Mutating an antibody Fv against the ribosomal processing cysteine protease Prp

The target was Prp from Eubacteriales, possibly a single domain of it: MIHTVVFRDQEDRVRGFHISGHAGYGQAGEDVVCAAVSMLAINTANAIERLAEDRFSMTADDEKGDMLYSVEGIPSREASLLLEALVLGLEGMADDENYAEYIDLTFQEV

The starting Fv, numbered sequentially along each chain: VH: QVQLQQSGAELVKPGASVKLSCKASGYDFTFYEMNWVRQRPEQGLEWIGWIQPYSGKTQYNEKFKGKATLTTDTSSSTAYMQLSRLTSEDSAVYFCARNDFLNQEIYWGQGTLVTVSA VL: DIVMTQSPATLSVTPGDRVSLSCRASQSVSENLHWYQQKSHESPRLLIKYATKLDSGIPSRFSGSGSGSDFTLSINSVEPEDVGVYYCQNTYGKTLTFGAGTKLELK

Structure prediction before any mutation:
Amino acid sequence: MIHTVVFRDQEDRVRGFHISGHAGYGQAGEDVVCAAVSMLAINTANAIERLAEDRFSMTADDEKGDMLYSVEGIPSREASLLLEALVLGLEGMADDENYAEYIDLTFQEV
Amino acid sequence: QVQLQQSGAELVKPGASVKLSCKASGYDFTFYEMNWVRQRPEQGLEWIGWIQPYSGKTQYNEKFKGKATLTTDTSSSTAYMQLSRLTSEDSAVYFCARNDFLNQEIYWGQGTLVTVSA
Amino acid sequence: DIVMTQSPATLSVTPGDRVSLSCRASQSVSENLHWYQQKSHESPRLLIKYATKLDSGIPSRFSGSGSGSDFTLSINSVEPEDVGVYYCQNTYGKTLTFGAGTKLELK
């Protein structure tokens, strides 16, 4: 099971995310979802770095399948859009009949 | 408890270098960016630069490029600032600080006094 | 770099006065602005974070307002212990910058 947590502030802005739970389990269906979630998260982090002015904090452990990411401060319009695109992708996988058993998505207020 | 414990006061001669430390505890050091701030006697606060411990990436205030060098040791949860080619203008208190925007907190070290004197 | 301009440089007040300290940014910083108080021979103390949020343990006579490029720190009724220097700090973008400070002193 891949666990995804999205952080939203009181203004409903996406501030960051935490992905965990993939520790090399080796099931083909879970591996596909893990690869998709990992690529989505990595691309979002890279896109904010290249396309927005925001500072951010991040750690990742590829061996444990753990990634923690946050934008520093109140996100710019560009970073907000990219983070909402991430949420759209995660929701799509969590709601999909073929993927839903391998991923959960929760929201945490910060 | 989040703590930023800075190294003790330094008395150094002009032209020398000094390496200041800021030991972090109570949080994931690798995750959060570390900032450094200078305050000269009877002067305001000056941002020096930041470092991302997870990548080693840095950004400096232009005033401090070539003067300050920021590094970290993630195994000891310690941030370092080396100040080179010291002059009397570098006599100041130096602070480390970090934001925790997820918990909406900002933490400061206690400061390190650097005195440059012949 | 984003330049932070504080005014006035010095403000002389009587206890009980309502005062306002100004901080202006050279470009929009949204709400990524913080206010610090520094008393003589002490480290800076965070007062207001993210333009308007009072830090834990700070008296309710302090408040912050503004967004974008114009910010105000207000003290509803100045106490003698509020003497010190007040700094604003920008944390938007790649550089973090402080204002030069406003010195608050008693008449």
């Amino acid at each position: 099971m891949i666990h995804t947590v999205v952080f939203r502030d009181q203004e409903d802005r996406v501030r960051g995310f935490h992905i965990s739970g993939h520790a090399g389990y080796g099931q083909a269906g879970e591996d596909v979802v893990c690869a998709a979630v990992s690529m989505l998260a990595i691309n979002t982090a890279n896109a904010i770095e290249r396309l927005a002015e925001d500072r951010f904090s991040m750690t990742a452990d590829d061996e444990k399948g753990d990634m923690l990411y946050s934008v520093e401060g109140i996100p710019s319009r560009e970073a907000s859009l990219l983070l909402e695109a991430l949420v759209l992708g995660l929701e799509g996988m969590a709601d999909d009949e073929n993927y839903a058993e391998y991923i959960d998505l929760t929201f945490q207020e910060v | 408890q989040v703590q930023l414990q800075q190294s003790g006061a330094e008395l150094v001669k002009p032209g020398a270098s000094v390496k200041l430390s800021c030991k972090a505890s109570g949080y994931d050091f690798t995750f959060y960016e570390m900032n450094w701030v200078r305050q000269r006697p009877e002067q305001g606060l000056e941002w020096i630069g930041w470092i991302q411990p997870y990548s080693g990436k840095t950004q400096y205030n232009e005033k401090f490029k070539g003067k300050a060098t920021l590094t970290t040791d993630t195994s000891s949860s310690t941030a370092y600032m080396q100040l080179s080619r010291l002059t009397s203008e570098d006599s100041a208190v130096y602070f480390c600080a970090r934001n925790d925007f997820l918990n909406q907190e900002i933490y400061w070290g206690q400061g390190t006094l650097v005195t440059v004197s012949a | 770099d984003i330049v932070m301009t504080q005014s006035p440089a010095t403000l002389s007040v009587t206890p009980g006065d309502r005062v306002s300290l100004s901080c202006r940014a050279s470009q929009s910083v949204s709400e990524n602005l913080h206010w610090y108080q520094q008393k003589s021979h002490e480290s800076p103390r965070l007062l207001i974070k993210y333009a308007t949020k009072l830090d834990s343990g700070i008296p309710s006579r302090f408040s912050g307002s503004g967004s974008g490029s114009d910010f105000t720190l207000s003290i509803n009724s100045v106490e003698p212990e509020d003497v010190g220097v007040y700094y604003c700090q920008n944390t938007y973008g790649k550089t973090l910058t402080f204002g030069a400070g406003t010195k608050l002193e008693l008449k």

All structures and effects on binding described here were computed, not measured.

1. Light-chain L96Q was computed to be unfavorable. Leu96 in CDR-L3 had rested against target Arg55, and with glutamine there the complex could not be modelled reliably. Arginine has a long hydrocarbon stem beneath its charge, and a polar amide probably made a poorer neighbor for it than leucine.

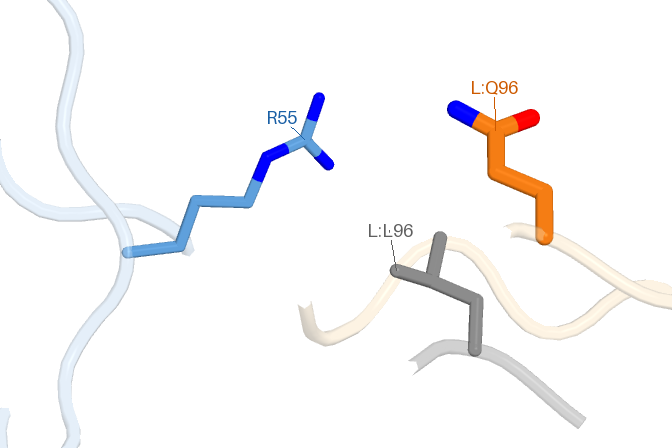
Light-chain L96Q beside target Arg55, with the old side chain in gray, the new one in orange and target residues in blue. The close-ups each come from a single predicted structure, whose polar contacts are dashed; the description keeps to bonds found in a majority of the models.

2. Heavy-chain Y54W + K57R came out behind in the prediction. In CDR-H2, Tyr54 had lain against target Met58 and Thr59, while Lys57 formed a salt bridge with target Glu49. Both mutations kept the chemical class but added bulk. The binding mode became uncertain, and neither could be blamed individually.

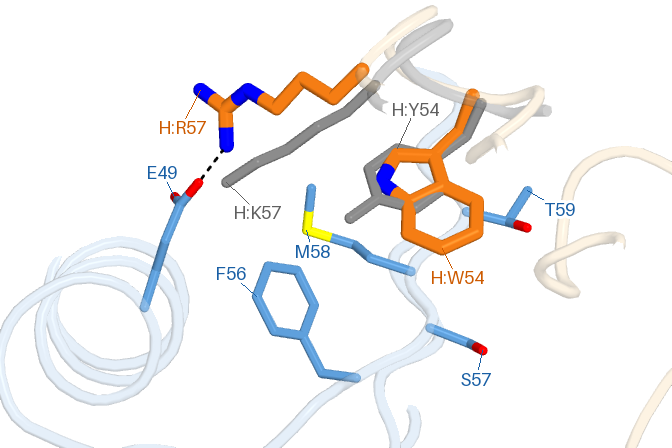
Heavy-chain Y54W + K57R with target Glu49, Met58 and Thr59.

3. Heavy-chain E33Y + light-chain Y50N underperformed in silico, giving no dependable placement. Glu33 in CDR-H1 had been the charge partner of target Arg55, and Tyr50 in CDR-L2 had covered target Gly73 and Ile74. Giving up a salt bridge and a broad packing surface together was plausibly too costly.

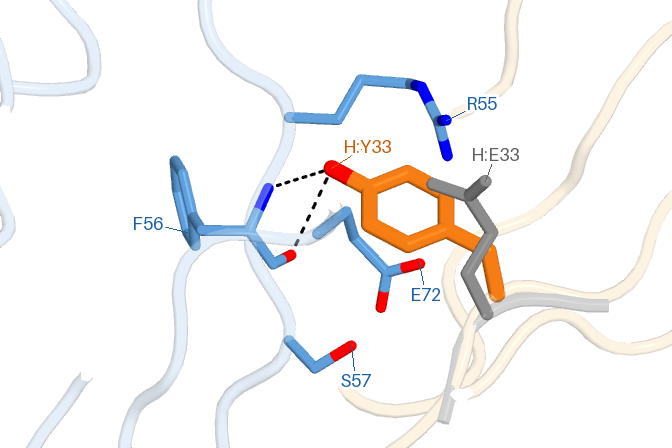
Heavy-chain E33Y with target Arg55, Phe56, Ser57 and Glu72.

4. Heavy-chain Q104E + light-chain N32E + T91V made a poorer predicted binder, with no well-defined pose. Gln104 in CDR-H3 had only grazed target Val110, and Thr91 bonded to target Arg55 through its backbone, which valine could also do. Asn32 in CDR-L1 had contacted target Gly73 and Ile74, hydrogen-bonding to the latter's backbone. Glutamate lacks asparagine's hydrogen-bond donor, making N32E a reasonable but unproven suspect.

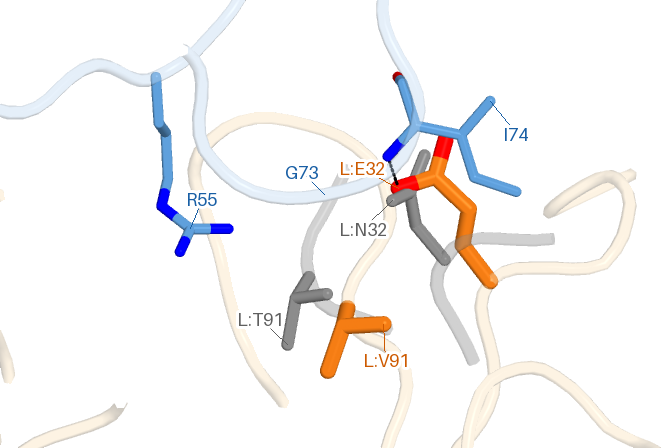
Light-chain N32E + T91V with target Arg55, Gly73 and Ile74.

5. Heavy-chain Y54S + light-chain K94P + L96F was predicted to impair binding. Serine removed the ring lying on target Met58 and Thr59. Proline could not be expected to keep Lys94's hydrogen bond to the backbone of target Asp54, and phenylalanine put more bulk beside target Arg55. Any of these might explain why the Fv no longer docked convincingly.

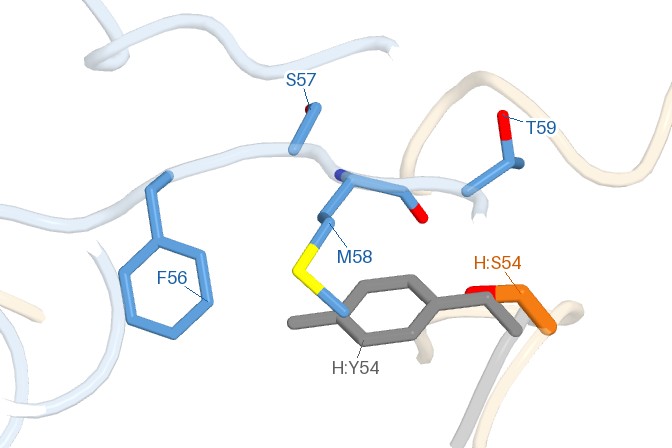
Heavy-chain Y54S, laid onto the earlier design's pose, with target Met58 and Thr59.

6. Heavy-chain E33R + F101Y + L102F came out behind in the prediction, and its pose was unreliable. In CDR-H3, Phe101 had contacted target Arg15 and Val71 through Gly73, while Leu102 met target Phe7 and Ser70. Both were enlarged, but the more obvious liability was Arg33, which would turn the salt bridge with target Arg55 into a repulsion.

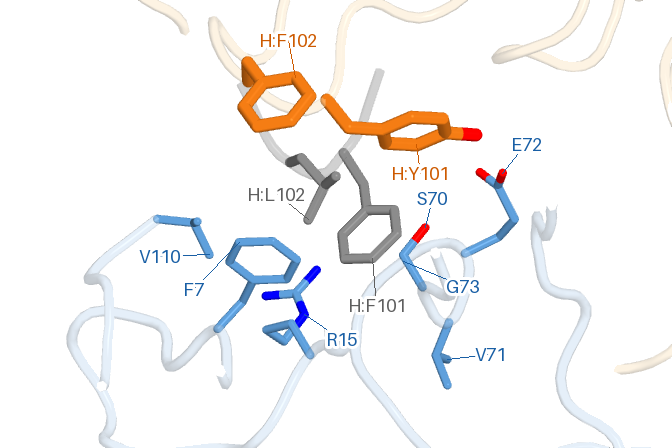
Heavy-chain F101Y + L102F, laid onto the earlier design's pose, with target Phe7, Arg15 and Ser70 through Gly73.

7. Heavy-chain F31Y + Q104D + light-chain T91V outperformed the starting Fv in silico and became the working design. Tyr31 in CDR-H1 kept phenylalanine's contacts with target Ser57 through Thr59 and Leu68, lost that with Tyr69, and hydrogen-bonded to Ser70. It also gained a backbone-to-backbone bond with target Met58, and neighboring Thr30 now bonded to target Thr59. Val91 preserved the backbone bond to target Arg55, while Asp104 found no stable partner. Light-chain Asn32 lost its packing as light-chain Glu31 reached target Ile74. The new bonds along the target's strands may have helped, although no mutation was isolated.

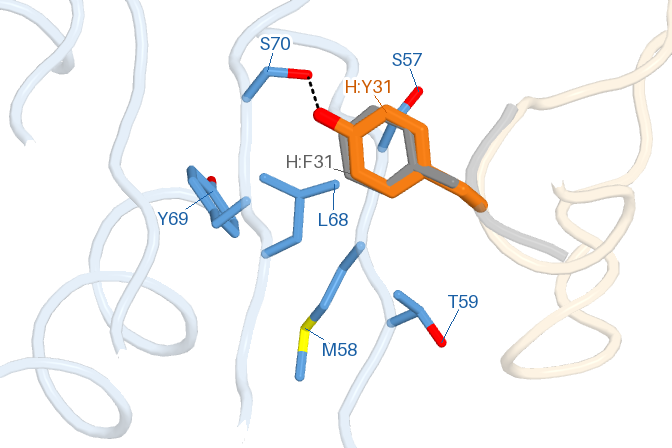
Heavy-chain F31Y with target Ser57 through Thr59 and Leu68 through Ser70.

8. Heavy-chain Y31I + light-chain Y50W was computed to be strongly unfavorable, leaving no credible pose. Branched isoleucine probably could not span the target's Ser57 and Ser70 strands as an aromatic ring had. Tryptophan may also have been too large for the spot beside target Gly73 and Ile74.

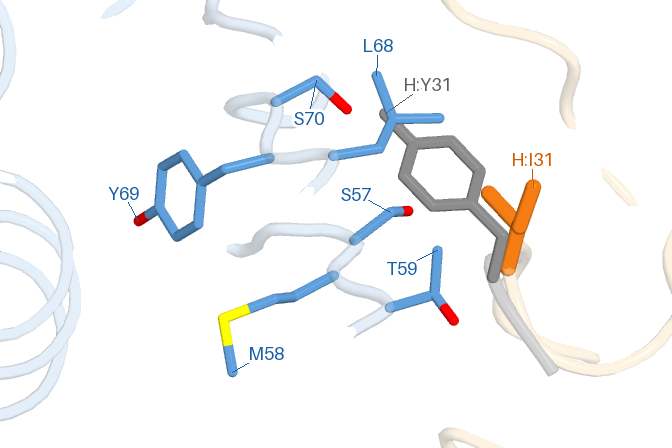
Heavy-chain Y31I with target Ser57 through Thr59 and Leu68 through Ser70.

9. Heavy-chain N99Y + light-chain G93Y was a much poorer predicted binder. Asn99 in CDR-H3 had sat just within reach of target Arg55 and Glu72, and Gly93 in CDR-L3 had bonded to Arg55 through its backbone. The modelled complex lost definition, perhaps because large rings crowded the space around that arginine.

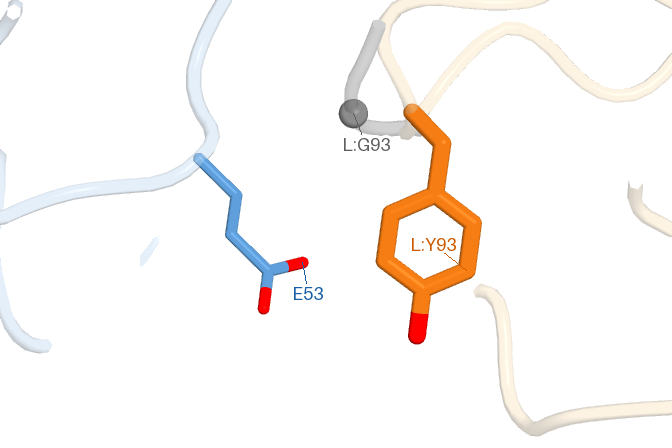
Light-chain G93Y near target Glu53.

10. Heavy-chain L102H + light-chain G93S left predicted binding essentially unchanged and was not kept. Leu102 had by now only brushed target Val110, whereas histidine leaned on target Phe7. Ser93 maintained the backbone bond to target Arg55, so glycine was not obligatory there. Small shifts elsewhere included heavy-chain Glu33 packing against target Glu72 in place of Arg55.

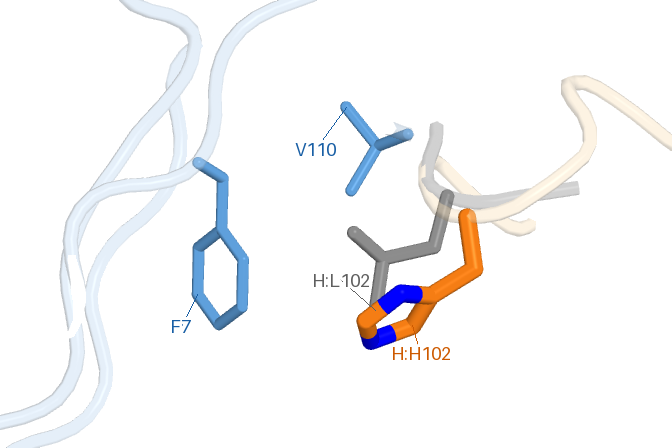
Heavy-chain L102H with target Phe7 and Val110.

11. Heavy-chain F101P came out far ahead in the prediction and was carried forward. In the working design, Phe101 had packed only against target Ser70. Proline met both Ser70 and Glu72 and made a backbone hydrogen bond to target Arg15, while heavy-chain Asp104 gained a salt bridge with that same arginine. As the sole mutation, it earned the credit. Its ring restricts the backbone and may have held CDR-H3 in a better-fitting shape.

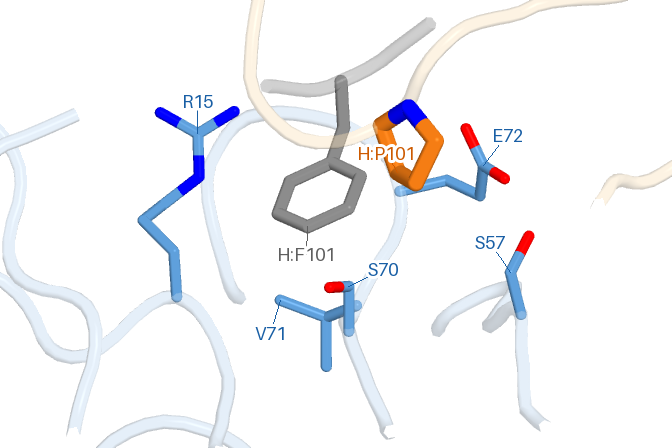
Heavy-chain F101P with target Arg15, Ser70, Val71 and Glu72.

12. Heavy-chain Y31K + Q52F + Y54K was predicted to impair binding severely, and no trustworthy pose emerged. Flexible, charged lysines replaced two rings that together had covered target Ser57 through Ala60 and Leu68. Phenylalanine also lacked the amide with which Gln52 had bonded to the backbone of target Phe56. The variant thus probably undermined much of the grip on one strand.

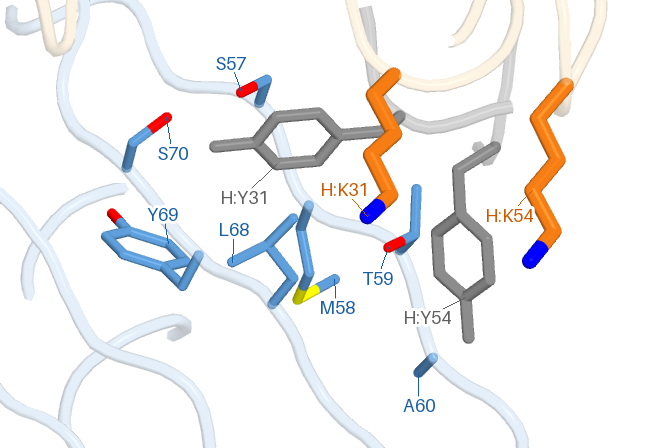
Heavy-chain Y31K + Y54K with target Ser57 through Ala60 and Leu68 through Ser70.

13. Heavy-chain Y31F + light-chain K94D was about neutral in silico, so the working design stayed. Phe31 gave up the hydrogen bond to target Ser70 but regained contact with Tyr69. Lys94 had only skimmed the target in this pose, and aspartate did likewise near Arg55. Heavy-chain Lys57 lost its salt bridge to target Glu49, while heavy-chain Leu102 reached Ser70. Unless these effects cancelled, the ring at position 31 mattered more than its hydroxyl.

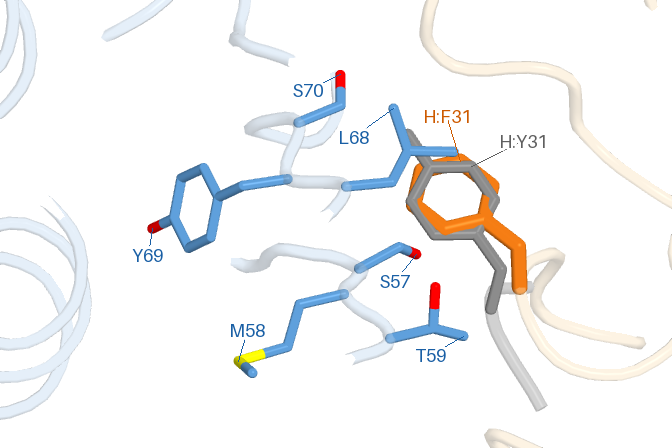
Heavy-chain Y31F with target Ser57 through Thr59 and Leu68 through Ser70.

14. Heavy-chain Y32R underperformed badly in silico. Tyr32 in CDR-H1 had made only glancing contact with target Ser57, whereas arginine hydrogen-bonded to it and formed a salt bridge with target Glu72. These gains did not explain the result. The cost of stripping water from a charged group, or a disturbance of the neighboring loops, may have outweighed them.

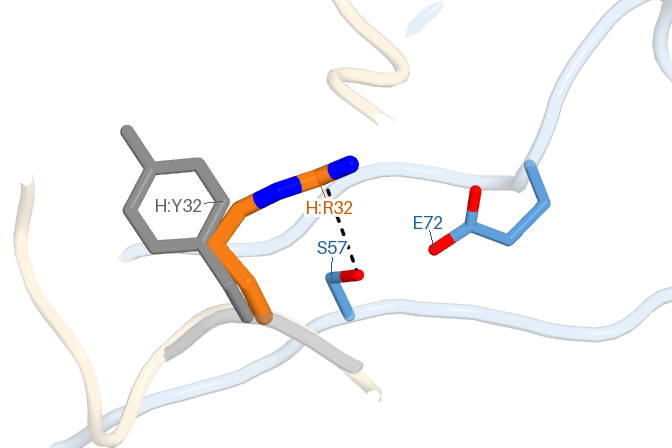
Heavy-chain Y32R with target Ser57 and Glu72.

15. Heavy-chain D104A + light-chain Y50K came out far behind in the prediction, with the Fv's position unresolved. Alanine removed the charge that had paired with target Arg15, and lysine put a charge where tyrosine had covered target Gly73 and Ile74. That nonpolar patch seemed ill suited to lysine, though the two effects could not be separated.

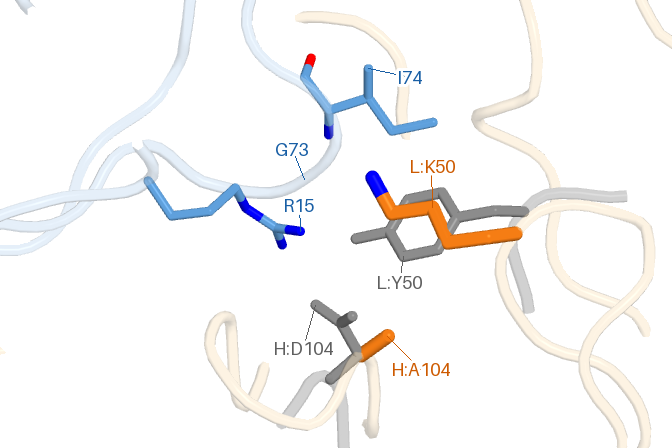
Light-chain Y50K + heavy-chain D104A, laid onto the earlier design's pose, with target Arg15, Gly73 and Ile74.

16. Heavy-chain Y54I + light-chain L96Y was computed to be highly unfavorable and could not be docked with assurance. Isoleucine lacked the flat face that Tyr54 had laid across target Met58 through Ala60, and tyrosine brought a large, polar-tipped ring to Leu96's place against target Arg55. Either could have spoiled the fit.

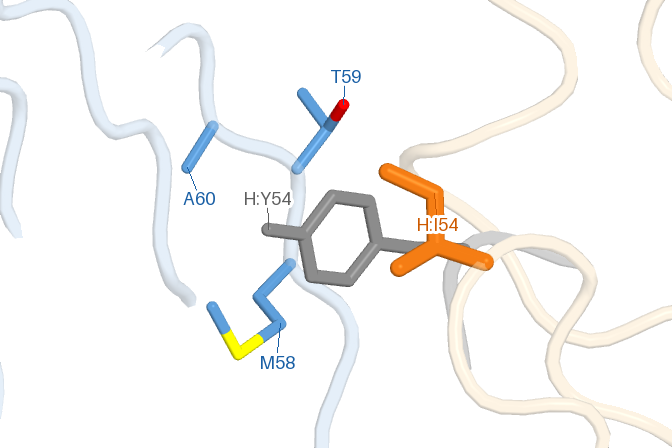
Heavy-chain Y54I, laid onto the earlier design's pose, with target Met58, Thr59 and Ala60.

17. Heavy-chain Y32L + light-chain Y50I was predicted to improve binding and was adopted. Leu32 remained marginal to target Ser57, and Ile50 kept the contact with target Ile74 while releasing Gly73. CDR-H3 changed partners: Asn99 hydrogen-bonded to target Glu72 and Leu102 settled against target Arg15 and Ser70, while Pro101 and Asp104 lost their bonds to Arg15. The smaller nonpolar side chains may have let the loops seat better, but neither mutation was tested alone.

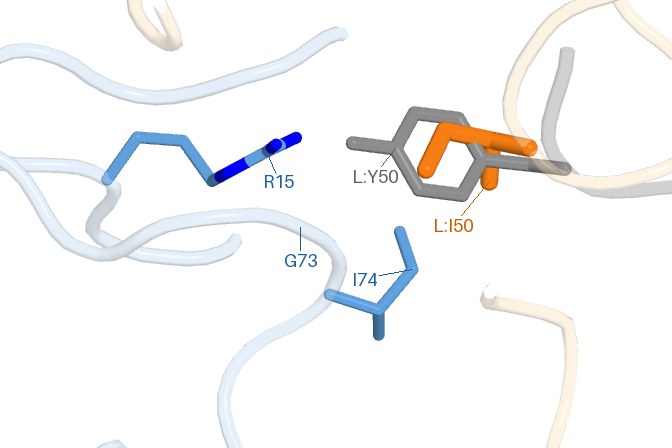
Light-chain Y50I with target Arg15, Gly73 and Ile74.

This last variant was the best overall, a far better predicted binder than the start, with a confidently modelled interface. It carried heavy-chain F31Y + Y32L + F101P + Q104D and light-chain Y50I + T91V.

Its sequence: VH: QVQLQQSGAELVKPGASVKLSCKASGYDFTYLEMNWVRQRPEQGLEWIGWIQPYSGKTQYNEKFKGKATLTTDTSSSTAYMQLSRLTSEDSAVYFCARNDPLNDEIYWGQGTLVTVSA VL: DIVMTQSPATLSVTPGDRVSLSCRASQSVSENLHWYQQKSHESPRLLIKIATKLDSGIPSRFSGSGSGSDFTLSINSVEPEDVGVYYCQNVYGKTLTFGAGTKLELK

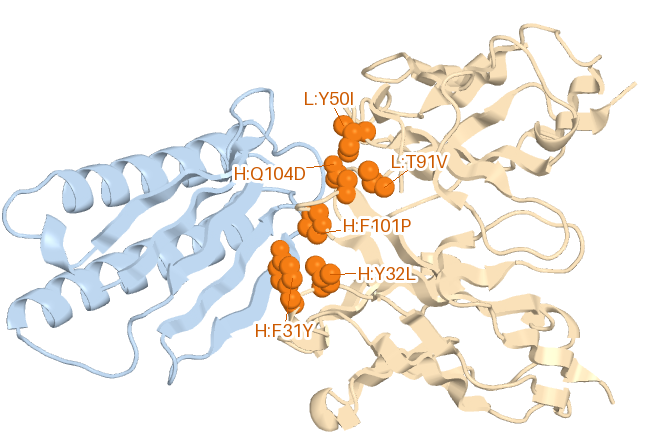
The whole final complex, with the target in pale blue, the Fv in pale orange and side chains that differ from the start as orange spheres.

The predictions favored a binder that enclosed target Arg55. Heavy-chain Glu33 supplied the countercharge, despite lying near target Glu72, and heavy-chain Trp50 and light-chain Leu96 supplied packing. Light-chain positions 91 and 93 bonded through their backbones and accepted small side chains such as valine and serine.

Along the target strand from Phe56 to Ala60, they favored an aromatic ring at heavy-chain 31 and retention of Tyr54, with hydrogen bonds from Thr30 and Gln52. Near target Ser70 and Glu72, heavy-chain Pro101 gave the only gain traceable to one mutation, flanked by polar Asn99 and nonpolar Leu102. Target Ile74 was best served by isoleucine at light-chain 50, with light-chain Asn32 bonding to its backbone.

The predictions argued against arginine at heavy-chain 32 and glutamine at light-chain 96. With less certainty, since these came in combinations, they disfavored losing the charge at heavy-chain 33, crowding target Arg55 with new rings, and placing polar or oversized side chains at light-chain 50. Salt bridges alone were a poor guide: one appeared in a much poorer predicted binder, and another vanished in the best.